# Mutating a minibinder against an Hsp90 activator homologue

The target was the Activator of Hsp90 ATPase homologue 1/2-like C-terminal domain-containing protein from Burkholderiales.

Target sequence: MFCQTGSEYKRNKMVAYLPARSFFMNHYHRQLLLAASPAAVYQAVATQHGLRSWWTQSCDVDTTVGGKATFRFGEHHKVMQINSLEPGREVRWHCVEALINVDAFKRKDEWVGTDIVFRLTPQPGGKTLLDFEHIGLTPDFECFAVCERGWNQYLGSLQSLVETGQGAPFVPEVTSCSA

Starting binder sequence: QLSSSEYKEERRRKKKIAKKMRKIRDESLEKLEKSGVLSPEELEEVKHEAKKIVEIIILFLLNEYF

Co-folded model of the target and the binder:
């Protein structure tokens, strides 16, 4: 029996301490405490070898500011322009091309114009605080539900890579891994 | 981790499930259309949302994120 209890302000007490931008923009973000150095985390997110180890094996990365990085997931792909490479501190990309080839989606390029930021802060004990943002990826995108789950999974893969040496990237179907 | 062979077999099984889900979706939308309970505009909206939701669930089933 919680309706009409005289507290008509729609639980405003909880809203007062939420950041206004977080509450209204609601773009995808995660904060992870990683048991790895900032240098190790930076290598994982800034280099082709690193990105192939946790995100997708099918990527080509020109590791320079102004360079392009192409990430492929079967019939889907994104092309990012690298806007920031700050060793041990930050990697920032701007999406310049995208194909999310899901037949039911009305828009297949929703990532274009969004920004991806990996921000690294040293922490006690040789750890790193990763602040991850996909600026512009908001719940009104058709792809949001899938992309949110994808980021949850792949950021877990990143964490596993830097903490244990073993990630779980996307593996193209044409690549055989039988040993 | 699954071996390559086990991964491919499980993936084929999930693709068969996805095909069945699409078939059930399409059959349900056809019955709804023939029932006449929705305006053409309402029906188009329902078809779009149902197709979108089922494809998203299939992506979750296949663990195919991008």
């Amino acid at each position: 029996m919680f309706c009409q209890t005289g507290s008509e302000y729609k639980r405003n007490k909880m809203v007062a301490y939420l950041p206004a931008r977080s509450f209204f923009m609601n773009h995808y973000h995660r904060q992870l405490l990683l048991a790895a150095s900032p240098a190790a985390v930076y290598q994982a997110v800034a280099t082709q070898h690193g990105l192939r180890s946790w995100w997708t094996q099918s990527c080509d990365v020109d590791t320079t500011v102004g360079g392009k990085a192409t990430f492929r997931f079967g019939e889907h792909h994104k092309v990012m322009q690298i806007n920031s490479l700050e060793p041990g501190r930050e990697v920032r990309w701007h999406c310049v091309e995208a194909l999310i080839n899901v037949d039911a989606f009305k828009r297949k390029d929703e990532w274009v114009g969004t920004d991806i930021v990996f921000r690294l802060t040293p922490q006690p004990g040789g750890k790193t605080l990763l602040d991850f943002e996909h600026i512009g990826l908001t719940p009104d995108f058709e792809c949001f539900a899938v992309c949110e789950r994808g980021w949850n999974q792949y950021l877990g893969s990143l964490q596993s890579l830097v903490e244990t040496g073993q990630g779980a990237p996307f593996v193209p179907e044409v690549t055989s891994c039988s040993a | 981790q699954l071996s390559s062979s086990e991964y491919k077999e499980e993936r084929r099984r999930k693709k068969k499930i996805a095909k069945k889900m699409r078939k059930i979706r399409d059959e349900s939308l056809e019955k709804l259309e023939k029932s006449g309970v929705l305006s053409p505009e309402e029906l188009e909206e329902v078809k779009h949302e149902a197709k979108k939701i089922v494809e998203i669930i299939i992506l979750f089933l296949l663990n195919e994120y991008f």

All structures and effects on binding described here were computed, not measured.

## The second helix and the C-terminal loop

The first trial put glutamate in place of the binder's Lys52, and the modelled interaction got much weaker. From the second helix, the lysine had rested against the target's Phe105 and formed a salt bridge with its Glu142. The mutant could not be placed reliably on the target, but repulsion between the new carboxylate and Glu142 was a plausible cause. The starting design remained the baseline, meaning the best design so far, on which each trial was built and against which it was judged.

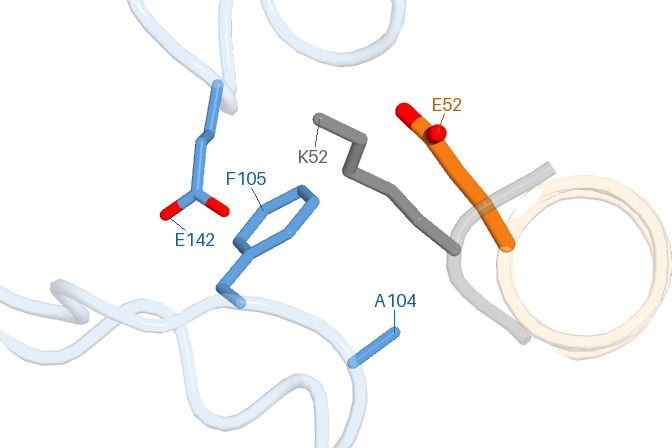
Glutamate (orange, new) in place of binder Lys52 (gray, old), with target Ala104, Phe105 and Glu142 in blue. In every panel, a dashed line is a polar contact in that particular model; the description keeps to bonds found in a majority of the models.

Leucine in place of Phe66, the binder's last residue, was predicted to impair binding. The phenyl ring had reached from the terminal loop into a pocket lined by the target's Phe73, His76, Lys78, Ile100, Val102, Val146 and Cys147, while its backbone hydrogen-bonded to Lys78. Leucine kept only Phe73, His76 and Ile100, which suggested that it was too small to fill this largely hydrophobic space.

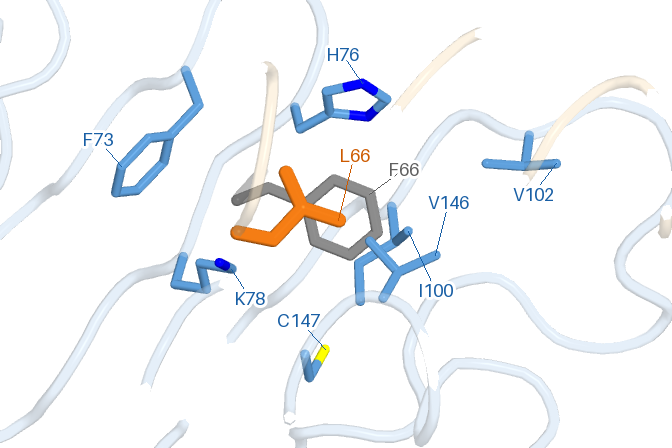
Leucine in place of binder Phe66, with target residues including Phe73, His76 and Ile100.

Tyrosine in place of Phe66 also came out behind in the prediction. It reached most of the same pocket but lost the target's Val102 and the backbone hydrogen bond to Lys78. An aromatic ring was apparently not enough, and the added hydroxyl may have been hard to accommodate among nonpolar side chains.

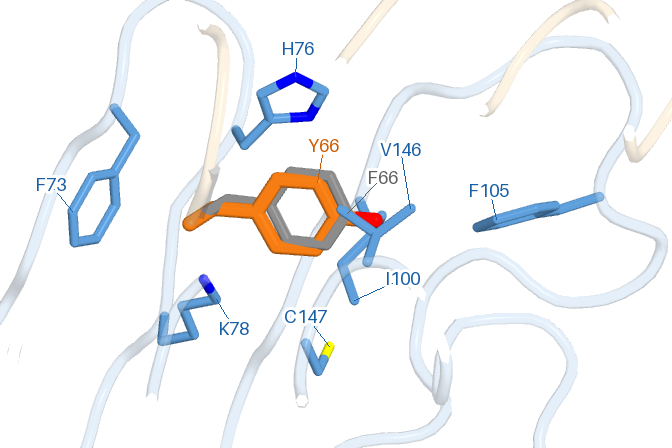
Tyrosine in place of binder Phe66, with target residues including Phe73, Lys78 and Val146.

Proline in place of the neighboring Tyr65 was predicted to destabilize the complex severely. The tyrosine had lain along a target helix, over Val146, Arg149, Gly150 and Gln153, whereas proline met the target's Phe73 and Phe170. The binder's Arg11 and Lys15 lost their salt bridges to target Glu173, although its Phe60 gained a backbone hydrogen bond to Arg149. Proline's restricted backbone probably redirected the loop.

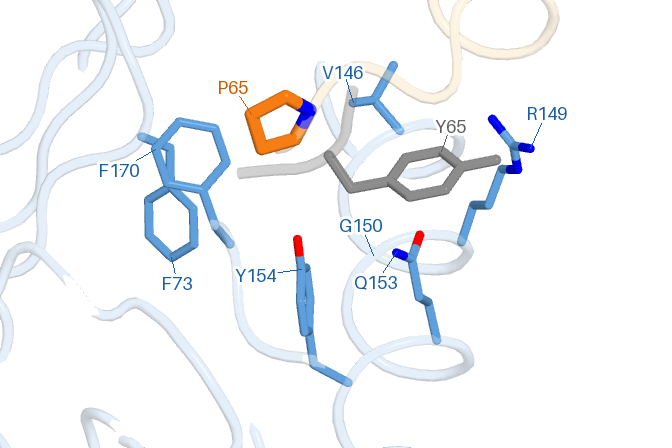
Proline in place of binder Tyr65, with target residues including Phe73, Arg149, Gln153 and Phe170.

Leucine in place of Ile57 left predicted binding about the same. Neither side chain made lasting contact with the target from this spot on the second helix, so a swap between similar hydrophobic residues presumably had little to alter. The mutation was not kept.

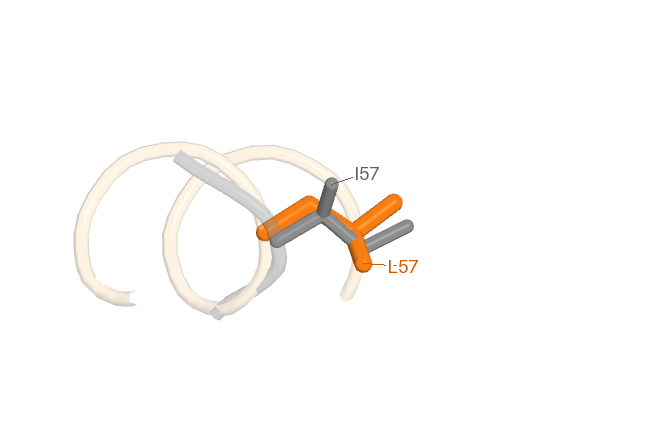
Leucine in place of binder Ile57, with no target residue near enough to draw.

The next trial combined phenylalanine in place of Glu55 with aspartate in place of Phe66, and it fell far behind in the prediction. Glu55, on the second helix, had touched the target's Val102, which also bordered the pocket holding Phe66. No dependable binding geometry emerged. Burying a carboxylate in that pocket would likely be costly, but the trial could not separate the two mutations.

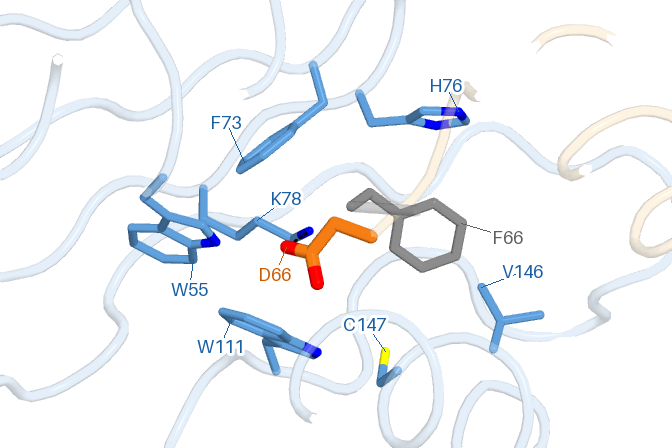
Aspartate in place of binder Phe66, with target residues including Phe73, His76 and Lys78.

With leucine in place of Phe60, the modelled interaction became far weaker. Near the end of the second helix, the ring had covered the target's Ala145, Val146 and Arg149. Leucine reached only Arg149, and the binder shifted. Its Tyr65 left target Gln153, and its Phe66 left target Phe73 and His76. New contacts, including binder Leu59 against target Val102, did not appear to compensate. In this sequence, the larger ring seemed to help keep the terminal loop seated.

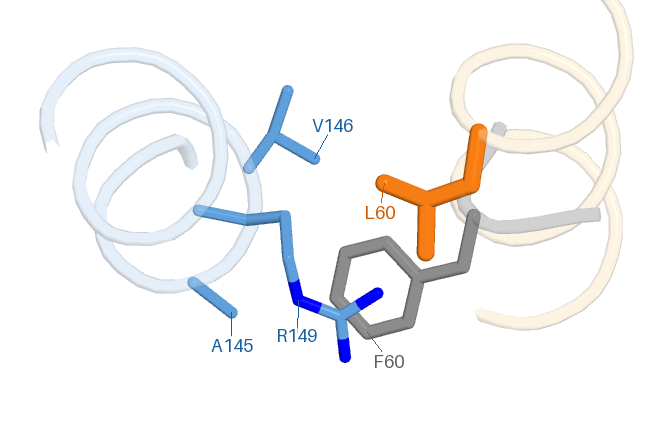
Leucine in place of binder Phe60, with target Ala145, Val146 and Arg149.

Leucine in place of Lys52, together with aspartate in place of Phe66, was predicted to impair binding greatly. This replaced both the lysine beside the target's Phe105 and Glu142 and the ring in the pocket, and the resulting complex was too uncertain to read contacts from. Asp66 was a natural suspect, being shared with the earlier pair, but it was never tested alone.

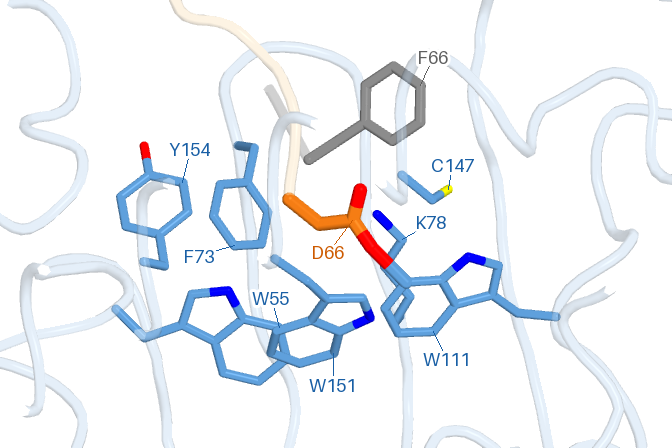
Aspartate in place of binder Phe66, with target residues including Trp55, Phe73 and Lys78.

## The first helix and the contacts around the pocket

Arginine in place of Ile24, on the first helix, made no appreciable difference to the prediction. Neither residue held on to the target. Elsewhere, binder Glu45 gained a salt bridge to target Lys106, and binder His48 a hydrogen bond to the backbone of target Ala104. Meanwhile the binder's Lys15 lost its salt bridge to target Glu173, and its Phe66 stopped pressing on target Lys78. These changes may have offset one another, and Ile24 stayed.

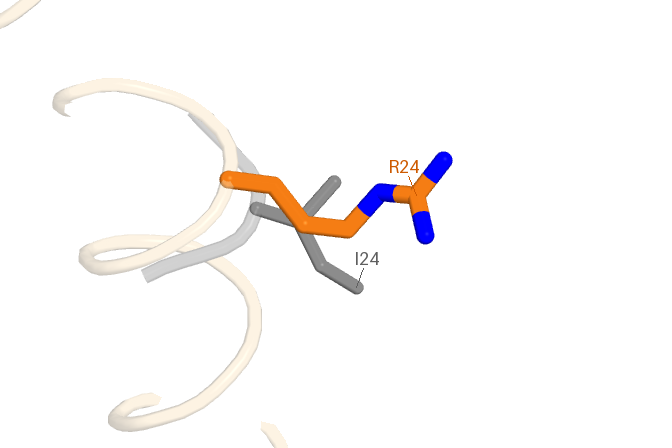
Arginine in place of binder Ile24, with no target residue close enough to show.

Isoleucine in place of Phe66 weakened the modelled interaction. It retained the target's His76, Lys78, Ile100, Val146 and Cys147 as neighbors, but lost Phe73, Val102 and the backbone hydrogen bond. Alongside leucine and tyrosine, it suggested that the pocket preferred a flat, wholly nonpolar ring.

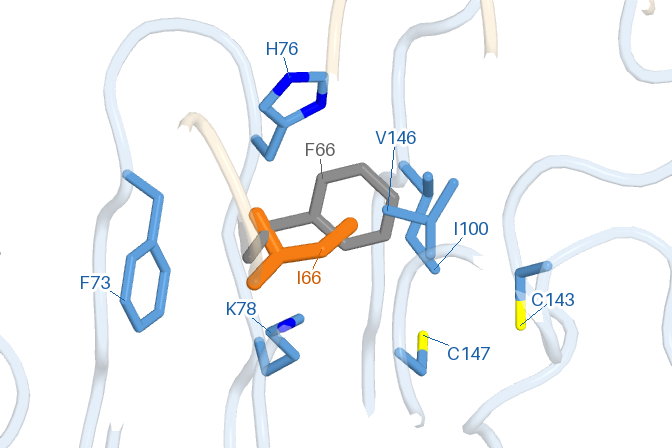
Isoleucine in place of binder Phe66, with target residues including His76, Ile100 and Cys147.

Tyrosine in place of Arg11, paired with histidine in place of Phe60, was predicted to destabilize the complex. On the first helix, Tyr11 still touched the target's Glu173 but could not form arginine's salt bridge. His60 hydrogen-bonded to target Arg149, giving up the packing across Ala145, Val146 and Arg149, and the backbone of binder Tyr65 gained a hydrogen bond to target Tyr154. Either the lost charge pair or the lost nonpolar cover could have been responsible.

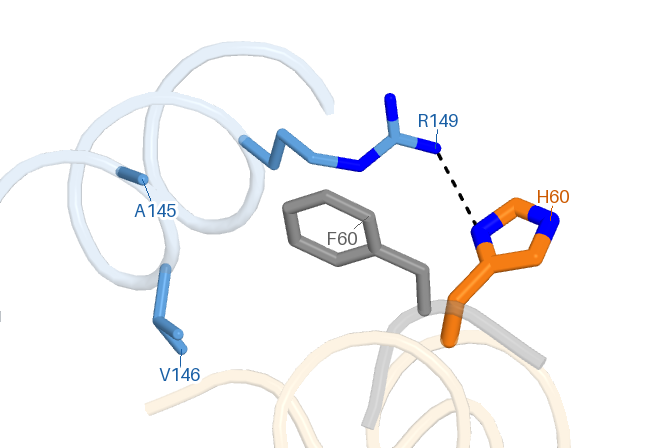
Histidine in place of binder Phe60, with target Ala145, Val146 and Arg149.

## The target loops carrying Phe105 and Glu142

Valine in place of Lys52 came out ahead in the prediction and became the new baseline. Lysine had contacted the target's Phe105 and Glu142, while valine settled against Ala104 and Phe105. The salt bridge to Glu142 was gone, as were binder Lys15's bridge to target Glu173 and binder Phe66's packing against target Lys78. A compact hydrophobic group seemed to suit this loop, so glutamate's earlier result probably reflected its negative charge more than the missing salt bridge.

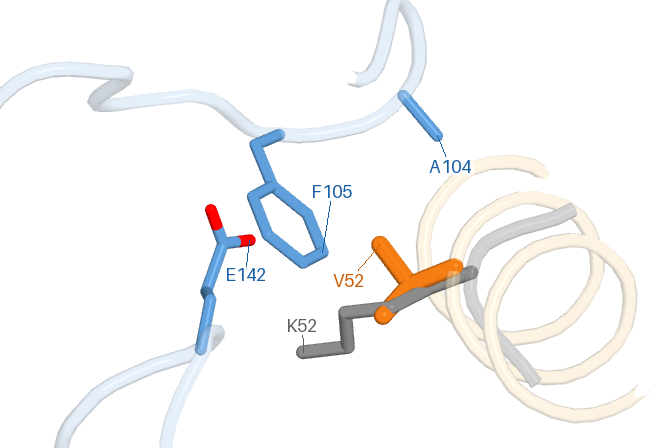
Valine in place of binder Lys52, with target Ala104, Phe105 and Glu142.

On that baseline, serine in place of His48 was predicted to impair binding. One helical turn before Val52, the histidine had leaned on the target's Lys106 and hydrogen-bonded to its Glu142. Serine only grazed Lys106 and was probably too short to do either job, so His48 was retained.

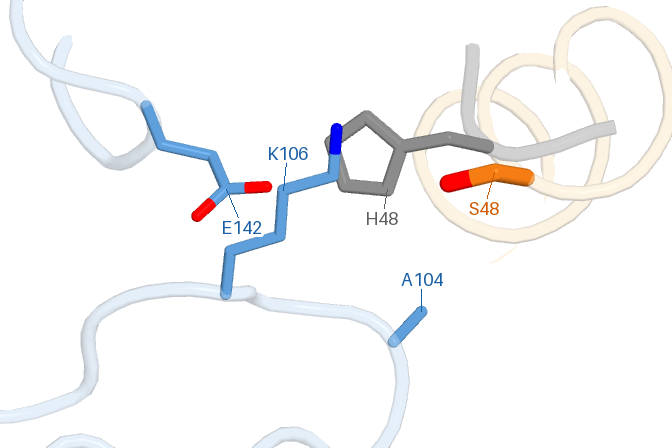
Serine in place of binder His48, with target Ala104, Lys106 and Glu142.

## The target helix around Val146 and Arg149

Threonine in place of Ile56, along with leucine in place of Tyr65, made the modelled interaction stronger. On the second helix, Thr56 kept isoleucine's contact with target Val146 but lost Phe105. Leu65 covered the target's Arg149, Gly150 and Gln153 as tyrosine had, exchanging a hydrogen bond to Arg149 for one from its backbone to Tyr154. Binder Glu55 also gained contact with target Ala104. The smaller side chains may have let the surfaces settle together, though neither could be credited alone. Both were carried forward.

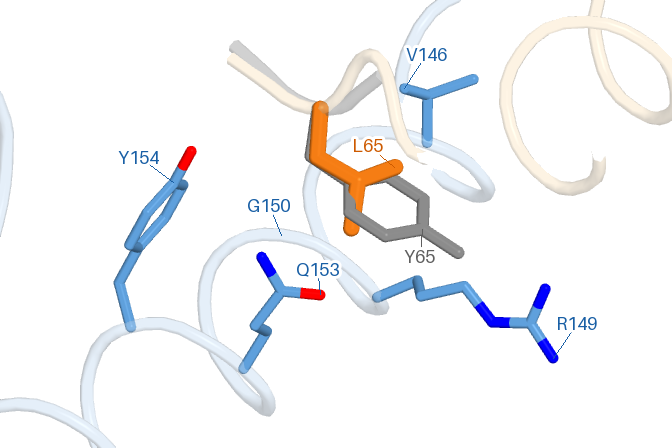
Leucine in place of binder Tyr65, with target residues including Arg149, Gly150, Gln153 and Tyr154.

Leucine in place of Phe60 was then tried again, and this time it was predicted to stabilize the complex, so it joined the baseline. It gave up the target's Ala145 but held both Val146 and Arg149. The binder's Val52 and Leu59 gained contact with target Glu142 and Val102 respectively, and its Asn63 hydrogen-bonded to target Gln153. In exchange, binder Thr56 left Val146, binder Phe66 left target Phe73, and binder Leu65 lost its hydrogen bond to target Tyr154.

The same mutation had fallen far behind in the starting sequence. The only differences were at binder positions 52, 56 and 65, which presumably changed the fit enough for leucine to reach Val146.

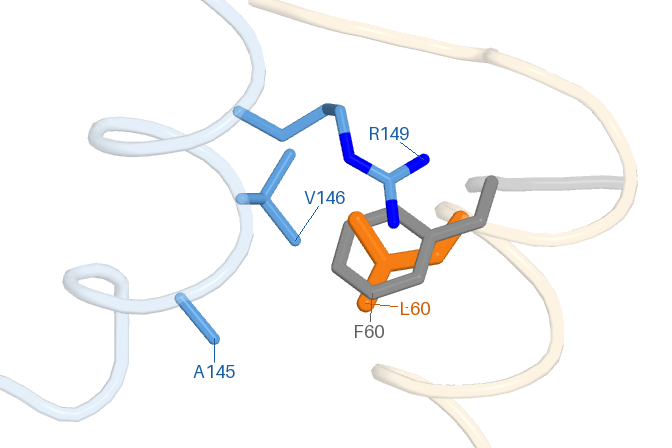
Leucine in place of binder Phe60, beside target Ala145, Val146 and Arg149.

Phenylalanine in place of Glu55, now on its own, sharply weakened the modelled interaction. Glutamate had sat against the target's Ala104, but the ring went to Val102 and Val146, and the binder moved. The binder's Val52, Leu59 and Leu60 came away from target Glu142, Val102 and Val146 respectively, even as its Thr56 regained Val146 and its Arg11 and Lys15 formed salt bridges to target Glu173. The bulky ring probably competed for surface that the leucines already used.

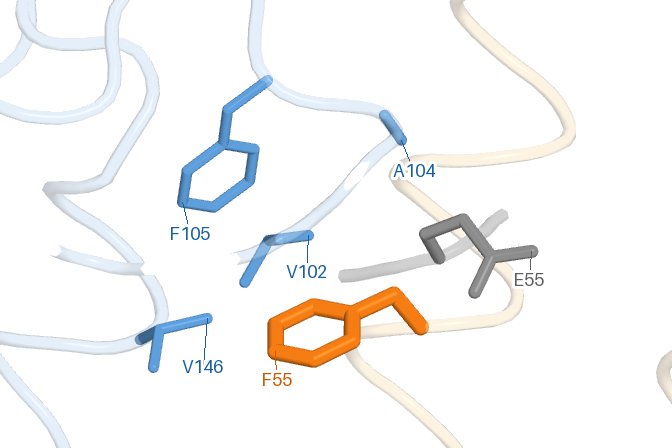
Phenylalanine in place of binder Glu55, with target Val102, Ala104, Phe105 and Val146.

Lysine in place of Val52 and tyrosine in place of Leu65 restored two starting residues, and the design came out far behind in the prediction. Valine had touched the target's Phe105 and Glu142, and leucine its Arg149, Gly150, Gln153 and Tyr154. The mutant had no trustworthy placement, so its contacts could not explain the result. The outcome did fit the idea that Leu60 depended on Val52, Leu65 or both.

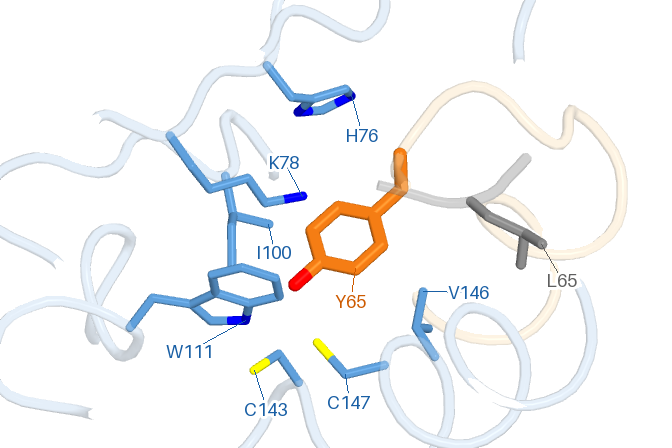
Tyrosine in place of binder Leu65, with target residues including His76, Ile100 and Val146.

Glutamine in place of Glu45, combined with lysine in place of Leu60, was predicted to destabilize the complex heavily. Position 45, on the second helix, had no persistent target contact before or after. Lys60 abandoned the target's Val146 and Arg149 to hydrogen-bond with Gln153, and the binder slid into another position. Its Arg11 and His48 gained contacts with target Glu173 and Glu142, but its Val52, Glu55 and Leu59 lost theirs with target Glu142, Ala104 and Val102. A positive charge beside Arg149 was the likelier cause, although it was not isolated. Neither mutation was kept.

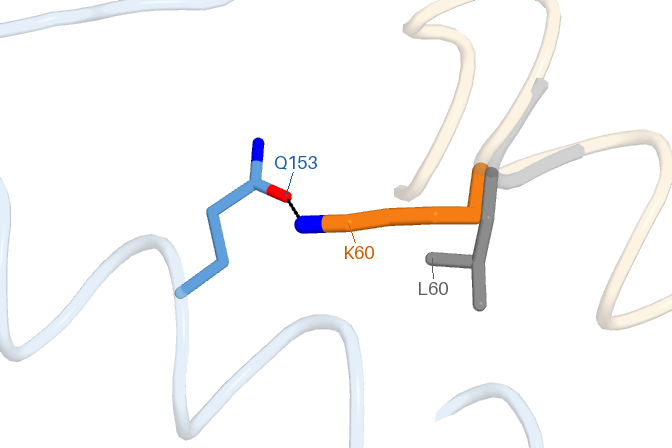
Lysine in place of binder Leu60, with target Gln153 and the old binder superimposed on the new pose.

## The interface as a whole

The best design carried valine in place of Lys52, threonine in place of Ile56, and leucine in place of both Phe60 and Tyr65. It came out far ahead of the start in the prediction, with a confidently modelled interface.

Final binder sequence: QLSSSEYKEERRRKKKIAKKMRKIRDESLEKLEKSGVLSPEELEEVKHEAKVIVETIILLLLNELF

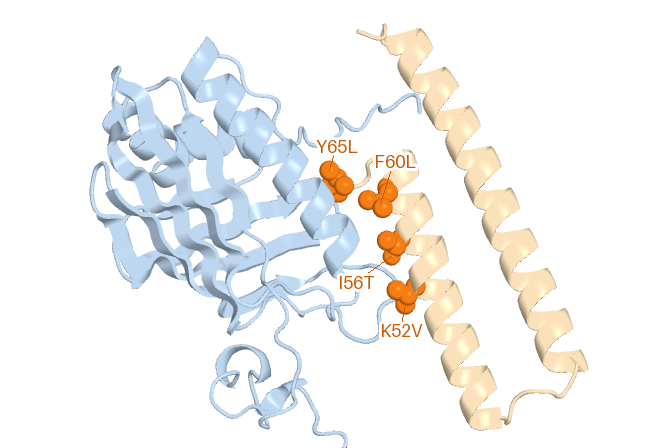
The whole final complex, with the target in pale blue, the binder in pale orange and side chains that differ from the start as orange spheres.

The predictions favored phenylalanine at binder position 66, filling the target pocket around His76, Ile100 and Cys147. They also favored a compact hydrophobic residue at 52 against target Phe105, and histidine at 48 reaching target Lys106 and Glu142. Along the target helix bearing Val146 and Arg149, binder positions 60 and 65 did best as leucines, but Leu60 helped only once Val52, Thr56 and Leu65 were present. The binder's Leu59 and Asn63 added nonpolar packing and a hydrogen bond, though neither was varied.

The predictions disfavored a negative charge at binder position 52, a very short side chain at 48, a bulky ring at 55, proline at 65, and every replacement tried at 66. Polar or charged residues at 60 also looked unfavorable, although they appeared only in paired mutations. Salt bridges to target Glu173 seemed dispensable: the favored design relied mainly on nonpolar side chains sized to fit both the target and one another.